Q: One loop of bacterial chromate reductase carries an aspartate that sits close to the target's own arginines, yet draws in arginines from the starting nanobody too. Which mutations help a binder at such a site?

The target is: MNAASDNNQDIKILAFAGSLRSGSYNKAILRAAKKLAPKSMNIHIFDLEGIPLYNADVEANGDPGRVMEFKEAIRRSDGLLIATPEYNHGVPAVTKNAIDWASRPAKNAPLNEKPVGILGASPGRTGSARGQSQLRQAFEFTNSYCMPQPEILVSLAHKKFDNDGALTDETTRKYLEKYLEALYDWINKFSDQ

The starting nanobody is: QLQLQESGPGLVKPSETLSLTCTVSGGSVAEGNKLWGWIRQPPGKGLEWIGHIRYGGDTKYNPSLENRVTISVDTSKNQFSLKLSSVTAADTAVYYCARLARRNLRVVHRGQGTLVTVSS

A model of the two together, with the target as the first chain:
Amino acid sequence: MNAASDNNQDIKILAFAGSLRSGSYNKAILRAAKKLAPKSMNIHIFDLEGIPLYNADVEANGDPGRVMEFKEAIRRSDGLLIATPEYNHGVPAVTKNAIDWASRPAKNAPLNEKPVGILGASPGRTGSARGQSQLRQAFEFTNSYCMPQPEILVSLAHKKFDNDGALTDETTRKYLEKYLEALYDWINKFSDQ
Amino acid sequence: QLQLQESGPGLVKPSETLSLTCTVSGGSVAEGNKLWGWIRQPPGKGLEWIGHIRYGGDTKYNPSLENRVTISVDTSKNQFSLKLSSVTAADTAVYYCARLARRNLRVVHRGQGTLVTVSS
């Protein structure tokens, strides 16, 4: 079979930060990623504000409007980019709650077979390493294709962004560029499945 | 296991519209990283790509057919469909619905096929 190759090379990425606060470094790193993304990679940043805590009784009465918007954005995407902080050595409630909703309904869930990239930023020394590790476990169950490497662990984030939230650290910028290239390749690996 | 099943009339009169539906099971048409397509094989000839759609509205059609083809998705029924207008005997073929690879349009999954004959 032969057709003019369409080369659906443009990749739609749904991105979200596991934080609701406006000054989050995880929101800032996603804005930096959007600026650094190659022309073929279209990153849409979704704000988790308005998504309620997952509740099966709520789901039974129909998804809330913001949940429907979130799931729809995931379904339309080629892959996800998730920036998560780390609270109490783990994945934050906001991050995990987004996953809990996006794993529903279990049959044909938005997360099923979805390629996923994780990164994180922290003013501390770990760059959300434990939060990212804990989040990866969820994608085993949701049958999502979480990219195993490279990792982005942005430590001391307060020194790497300016007061307007722009990424100023050249080393982090270069790692983020390489990360986005790897995520592009990761998503395309599943395009032939 | 993803399965695709064609349905629709096997006989269509010339000048009318050929209409087929593909029912998807073991997966969802509402996945933007998947291409849902139609291909056909006229008698004694090779496979011809008709077109495809990805969830989110992007559609592409074979230039030789694009003026006559519409492909659409119905997420409520987990189906996608083909309409081919103004048919002639040249449109007689076995029609397959398929999931296609994005980069090279290779057939990844295919239905069993349904013969559509265009005849008075």

A: Every verdict on binding here comes from a prediction, and the structures too are computed rather than measured. Each candidate is compared with the template, the best design so far. Numbering runs sequentially along each chain, with no antibody scheme.

Q: The binder's R54, in CDR2, forms a salt bridge with that aspartate, D78. What does R54G do?

A: Predicted binding is reduced, and no reliable pose emerges. Glycine removes the charged side chain and loosens the backbone, either of which could be the cost.

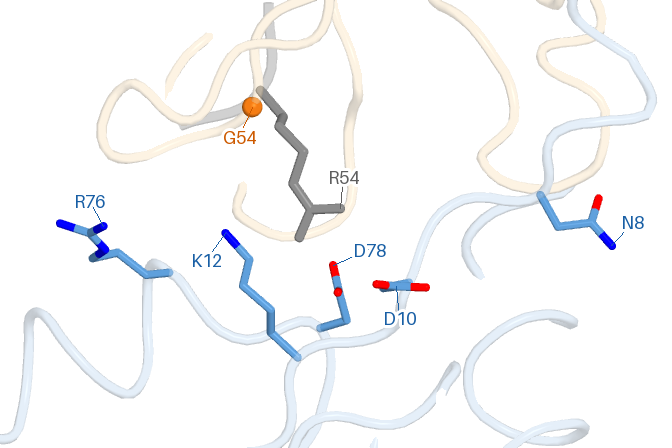
R54G is shown with the old side chain in gray, the new residue in orange, and target residues including D10, K12 and D78 in blue. In every panel, a dashed line is a polar contact in that particular model; a bond that most other predictions lack is treated as absent in the text.

Q: Nearby in CDR2, G57 has no lasting contact with the target. What about G57T?

A: The predicted effect is negative. The candidate cannot be placed with confidence, so contacts offer no explanation.

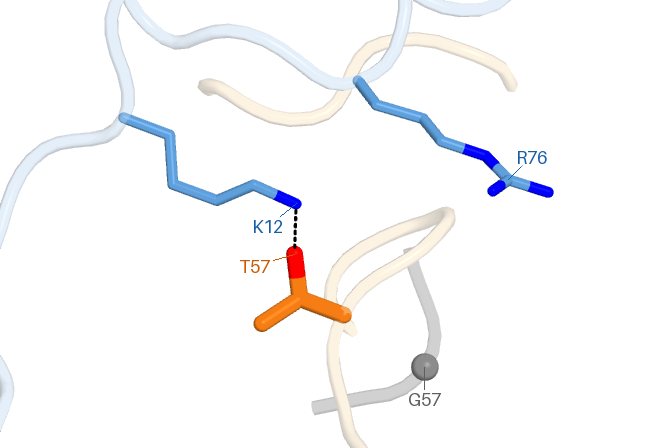
G57T is shown beside target residues K12 and R76.

Q: In CDR3, R99 rests against the target's last residue, Q193, and hydrogen-bonds to its backbone. How does R99Y fare?

A: It reduces predicted binding and leaves the pose uncertain. A flexible, positive side chain probably suits this acidic end of the target better than a rigid ring.

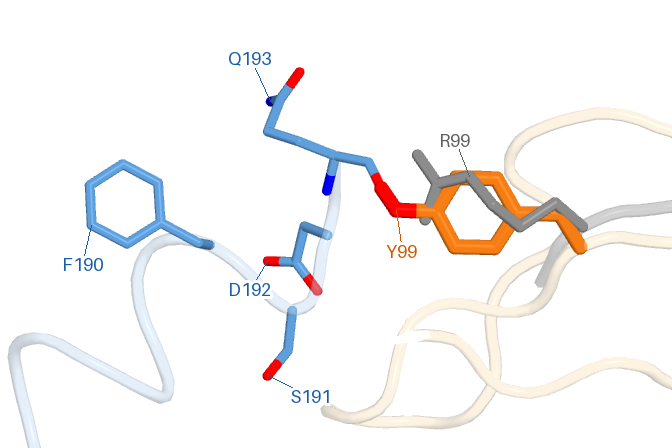
R99Y is shown with target residues F190 through Q193.

Q: G32, in CDR1, makes a backbone-to-backbone hydrogen bond with the target's R75. What happens with G32E?

A: The predicted effect is negative, with no dependable pose. Where backbones approach so closely, glutamate may lack room, and it would bring negative charge near the target's D78.

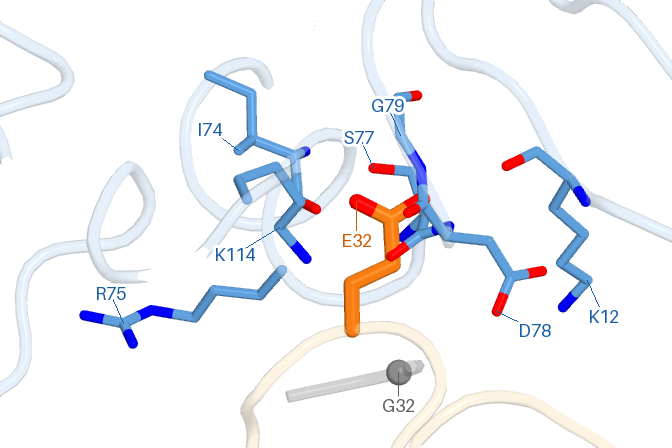
G32E is laid onto the template's pose, near target residues R75, D78 and K114.

Q: Back at the binder's G57, which has no steady partner, what does G57R do?

A: Predicted binding is improved, and this candidate becomes the template. R57 forms a salt bridge with the target's D78, hydrogen-bonds to the backbone of R76 and lies against K12. The binder's R54 and R102 give up their bridges to D78, while the backbones of its R102 and R103 gain hydrogen bonds to the target's N8 and D192, respectively. Arginine seems to supply the reach and charge that threonine lacks.

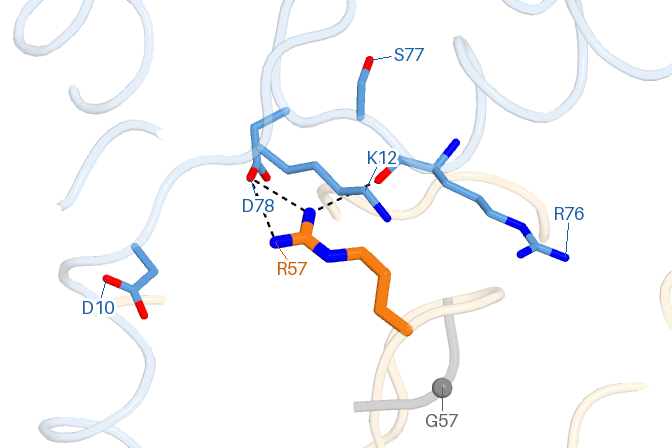
G57R is shown among target residues K12, R76 and D78.

Q: S28, in CDR1, sits against the target's N108. Does S28T matter?

A: Predicted binding is essentially unchanged, so the template keeps serine. Threonine touches N108 as well, and its extra methyl group apparently adds little, although some contacts shift elsewhere.

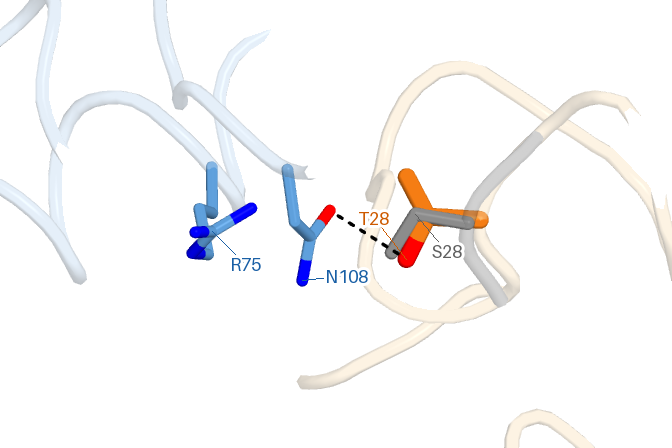
S28T is shown with target residues R75 and N108.

Q: The binder's A30 only grazes the target's R75. What comes of A30Q?

A: The predicted effect is positive, and the mutation is carried forward. Q30 lies along R75 and hydrogen-bonds to the target's N108, to which the binder's S28 now hydrogen-bonds too. Glutamine probably spans a gap that alanine cannot, bringing its amide to a polar partner.

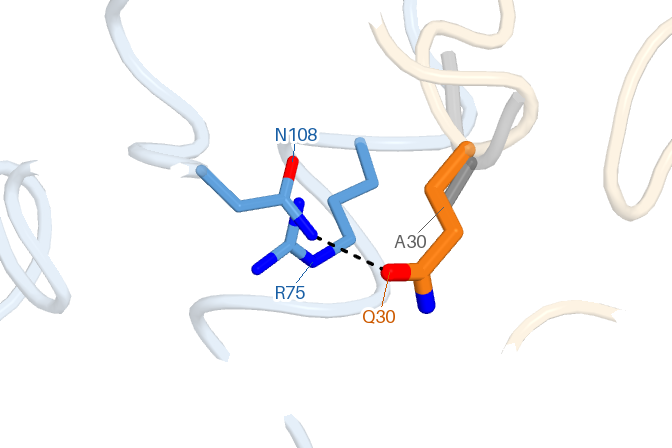
A30Q is shown with target residues R75 and N108.

Q: In this template, the binder's R99 still hydrogen-bonds to the target backbone at Q193. What does R99Y do here?

A: Predicted binding is sharply reduced, again without a trustworthy pose. A loss in both backgrounds suggests that tyrosine cannot replace arginine's hold on the target's C-terminus.

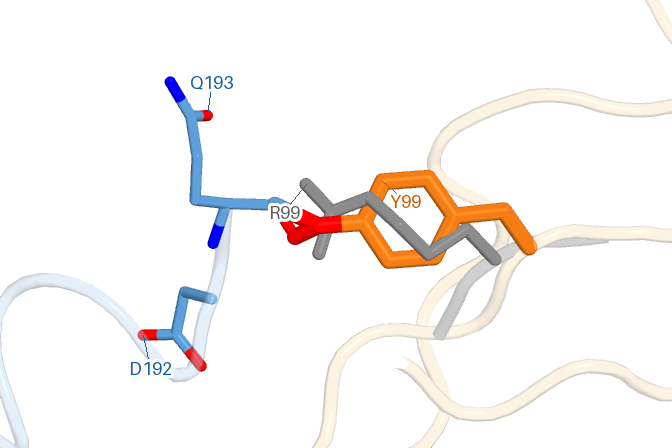
R99Y is shown beside target residues D192 and Q193.

Q: E31, in CDR1, lies near the target's E113, which is also negative. How does E31T do?

A: The predicted effect is about neutral, and the template stays. T31 only brushes the target's R75 and K114, and the binder's R102 loses a hydrogen bond to S191. Removing the like charge does not appear to be enough.

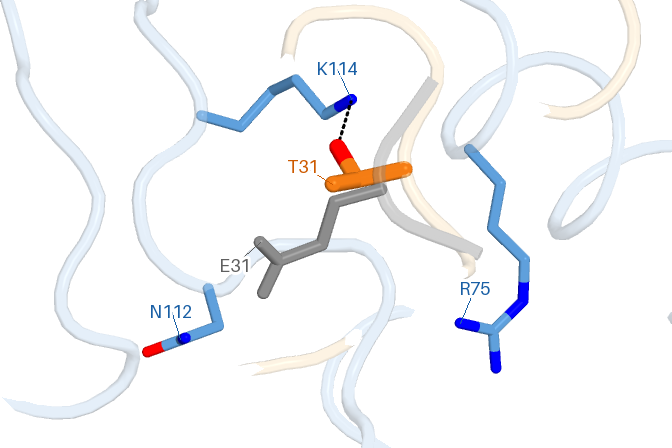
E31T is shown near target residues R75, N112 and K114.

Q: R103, in CDR3, leans on the target's N188 and forms a salt bridge with D192. What about R103Q?

A: Predicted binding is reduced. Q103 hydrogen-bonds to the target's Q9 and N188 and still touches D192, but the salt bridge is gone. The binder's R102 also loses its hydrogen bonding to S191, and its Y55 loses touch with R75. The new bonds may come at the price of displacing the loop.

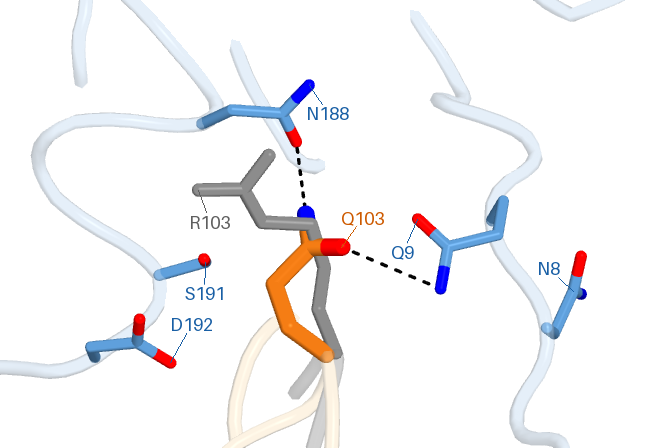
R103Q is shown with target residues Q9, N188, S191 and D192.

Q: The binder's E31 still sits near the like charge of E113. What does E31N give?

A: It improves predicted binding and joins the template. N31 hydrogen-bonds to the target's K114, and the binder's R54 regains its salt bridge with D78. Since threonine also removes the charge and gains nothing, the benefit probably depends on asparagine's well-placed amide.

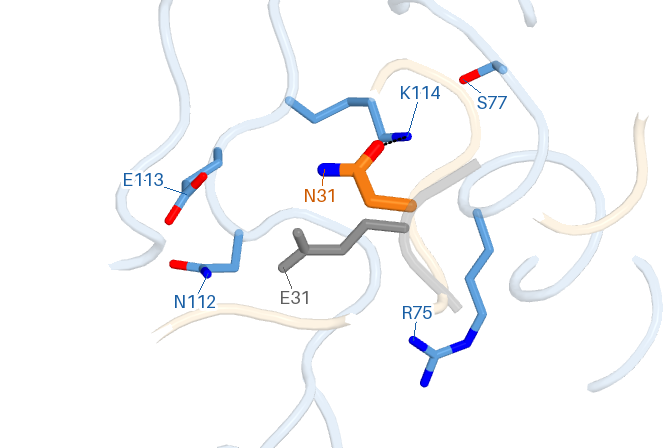
E31N is shown with target residues R75, E113 and K114.

Q: The binder's R57 bridges to the target's D78, touches R76 and bonds to its backbone, and lies against the similarly charged K12. What does R57E do?

A: The predicted effect is negative, so arginine stays. E57 forms a salt bridge with K12 but loses its links to D78 and R76, and the binder's R54 now sits near K12's positive charge. Pairing with D78 and the neighboring backbone seems worth more than pairing with K12.

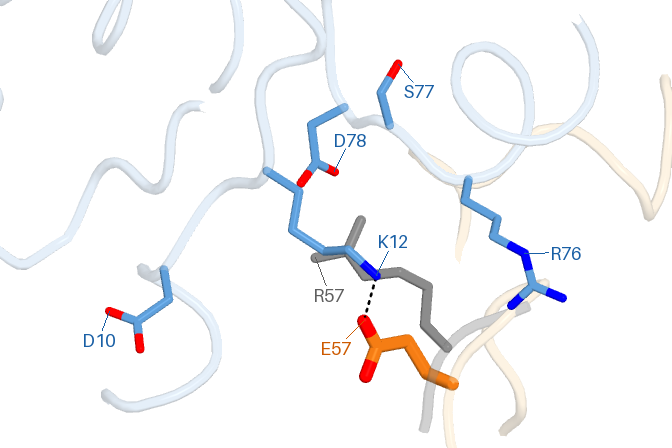
R57E is shown among target residues K12, R76 and D78.

Q: The binder's R103 now touches the target's N188 and D192, holding the latter by a salt bridge and a backbone hydrogen bond. How does R103S compare?

A: There is no clear change in predicted binding, and the template keeps R103. Serine retains the backbone bond to D192 and hydrogen-bonds to it through its hydroxyl, while the binder's R99 and R102 pick up contacts nearby. The salt bridge thus looks replaceable. Glutamine's trouble may lie in how it positions the loop, though that candidate has a different template.

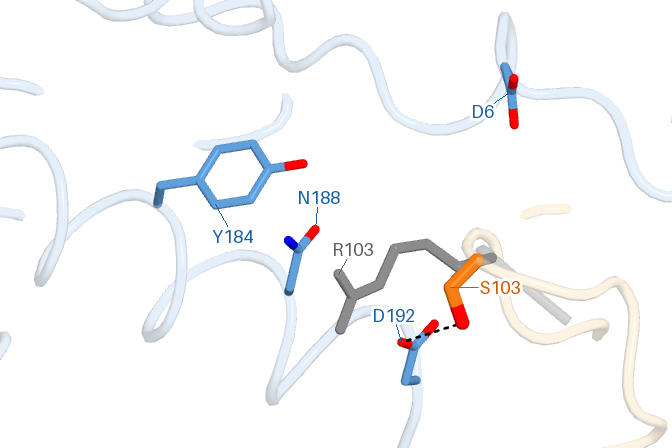
R103S is shown near target residues Y184, N188 and D192.

Q: H52, in CDR2, has no consistent target contact in this template. What about H52Y?

A: Predicted binding stays about level, so histidine remains. Y52 just skims the target's N8, and the binder's R54 loses its bridge to D78. The larger ring seems to find little to hold.

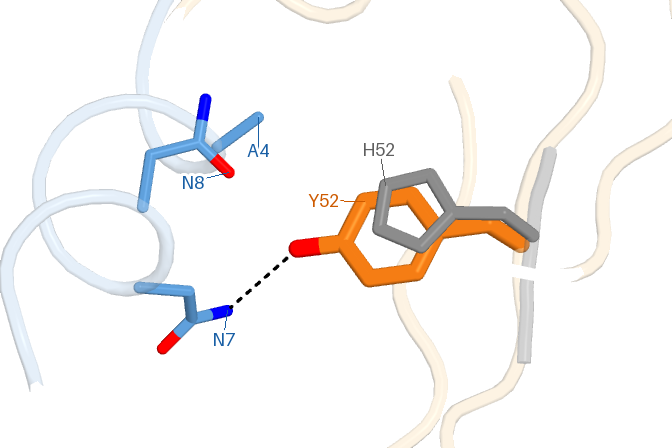
H52Y is shown with target residues A4, N7 and N8.

Q: R102, in CDR3, hydrogen-bonds to the target's N188 and the backbone of N8, and rests on S191, pairing backbone to backbone with it. What follows from R102N?

A: The predicted effect is positive, making this the template. N102 pairs its backbone with that of the target's Q9, fits against Q9 and S191, and hydrogen-bonds to N188 and, through its backbone, S191. The binder's L35 and H52 also engage Q9, its R54 trades D78 for the backbone of D10, and its Q30 leaves R75. The shorter side chain plausibly lets the target's N-terminal segment settle closer.

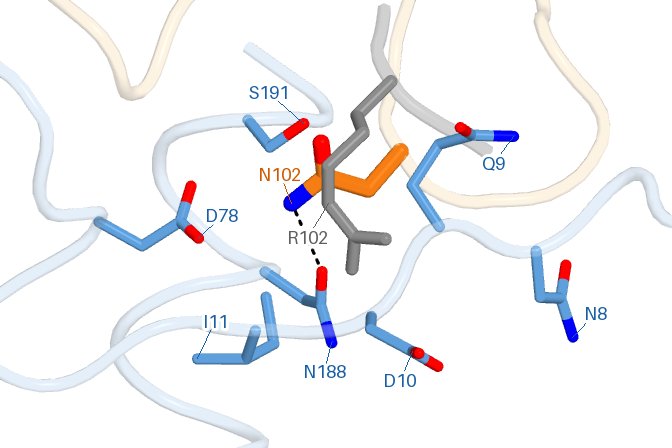
R102N is shown with target residues Q9, D10, N188 and S191.

Q: Which design is best overall?

A: The one carrying A30Q+E31N+G57R+R102N. Its predicted binding is greatly improved over the start, and its interface is modelled with confidence.

Its sequence is: QLQLQESGPGLVKPSETLSLTCTVSGGSVQNGNKLWGWIRQPPGKGLEWIGHIRYGRDTKYNPSLENRVTISVDTSKNQFSLKLSSVTAADTAVYYCARLANRNLRVVHRGQGTLVTVSS

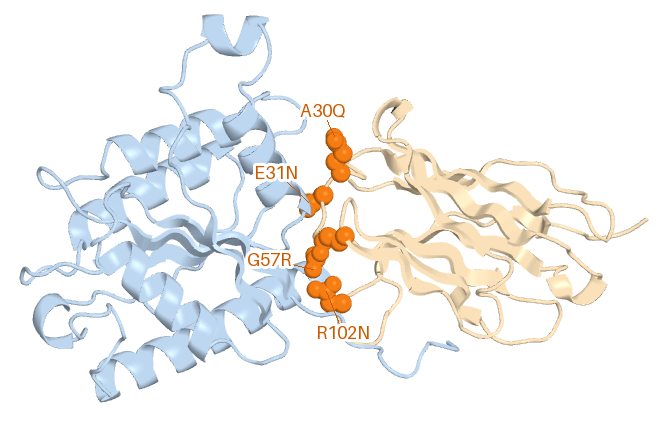
The whole final complex is shown with the target in pale blue, the binder in pale orange and the side chains that differ from the start as orange spheres.

Q: What does this target want from a binder?

A: The predictions favor a largely polar interface. At binder position 57 they favor arginine, reaching the target's D78 and the backbone of R76, and at 99 another arginine, holding the C-terminal backbone. Neutral amides suit binder positions 30, 31 and 102: glutamine toward the target's N108, asparagine toward K114, and asparagine between Q9, N188 and S191.

They also favor keeping the binder's R54 and G32, while S28T, H52Y and R103S are tolerated without gain. They argue against glycine at 54, glutamate at 32 or 57, threonine at 57, glutamine at 103 and, most strongly, tyrosine at 99.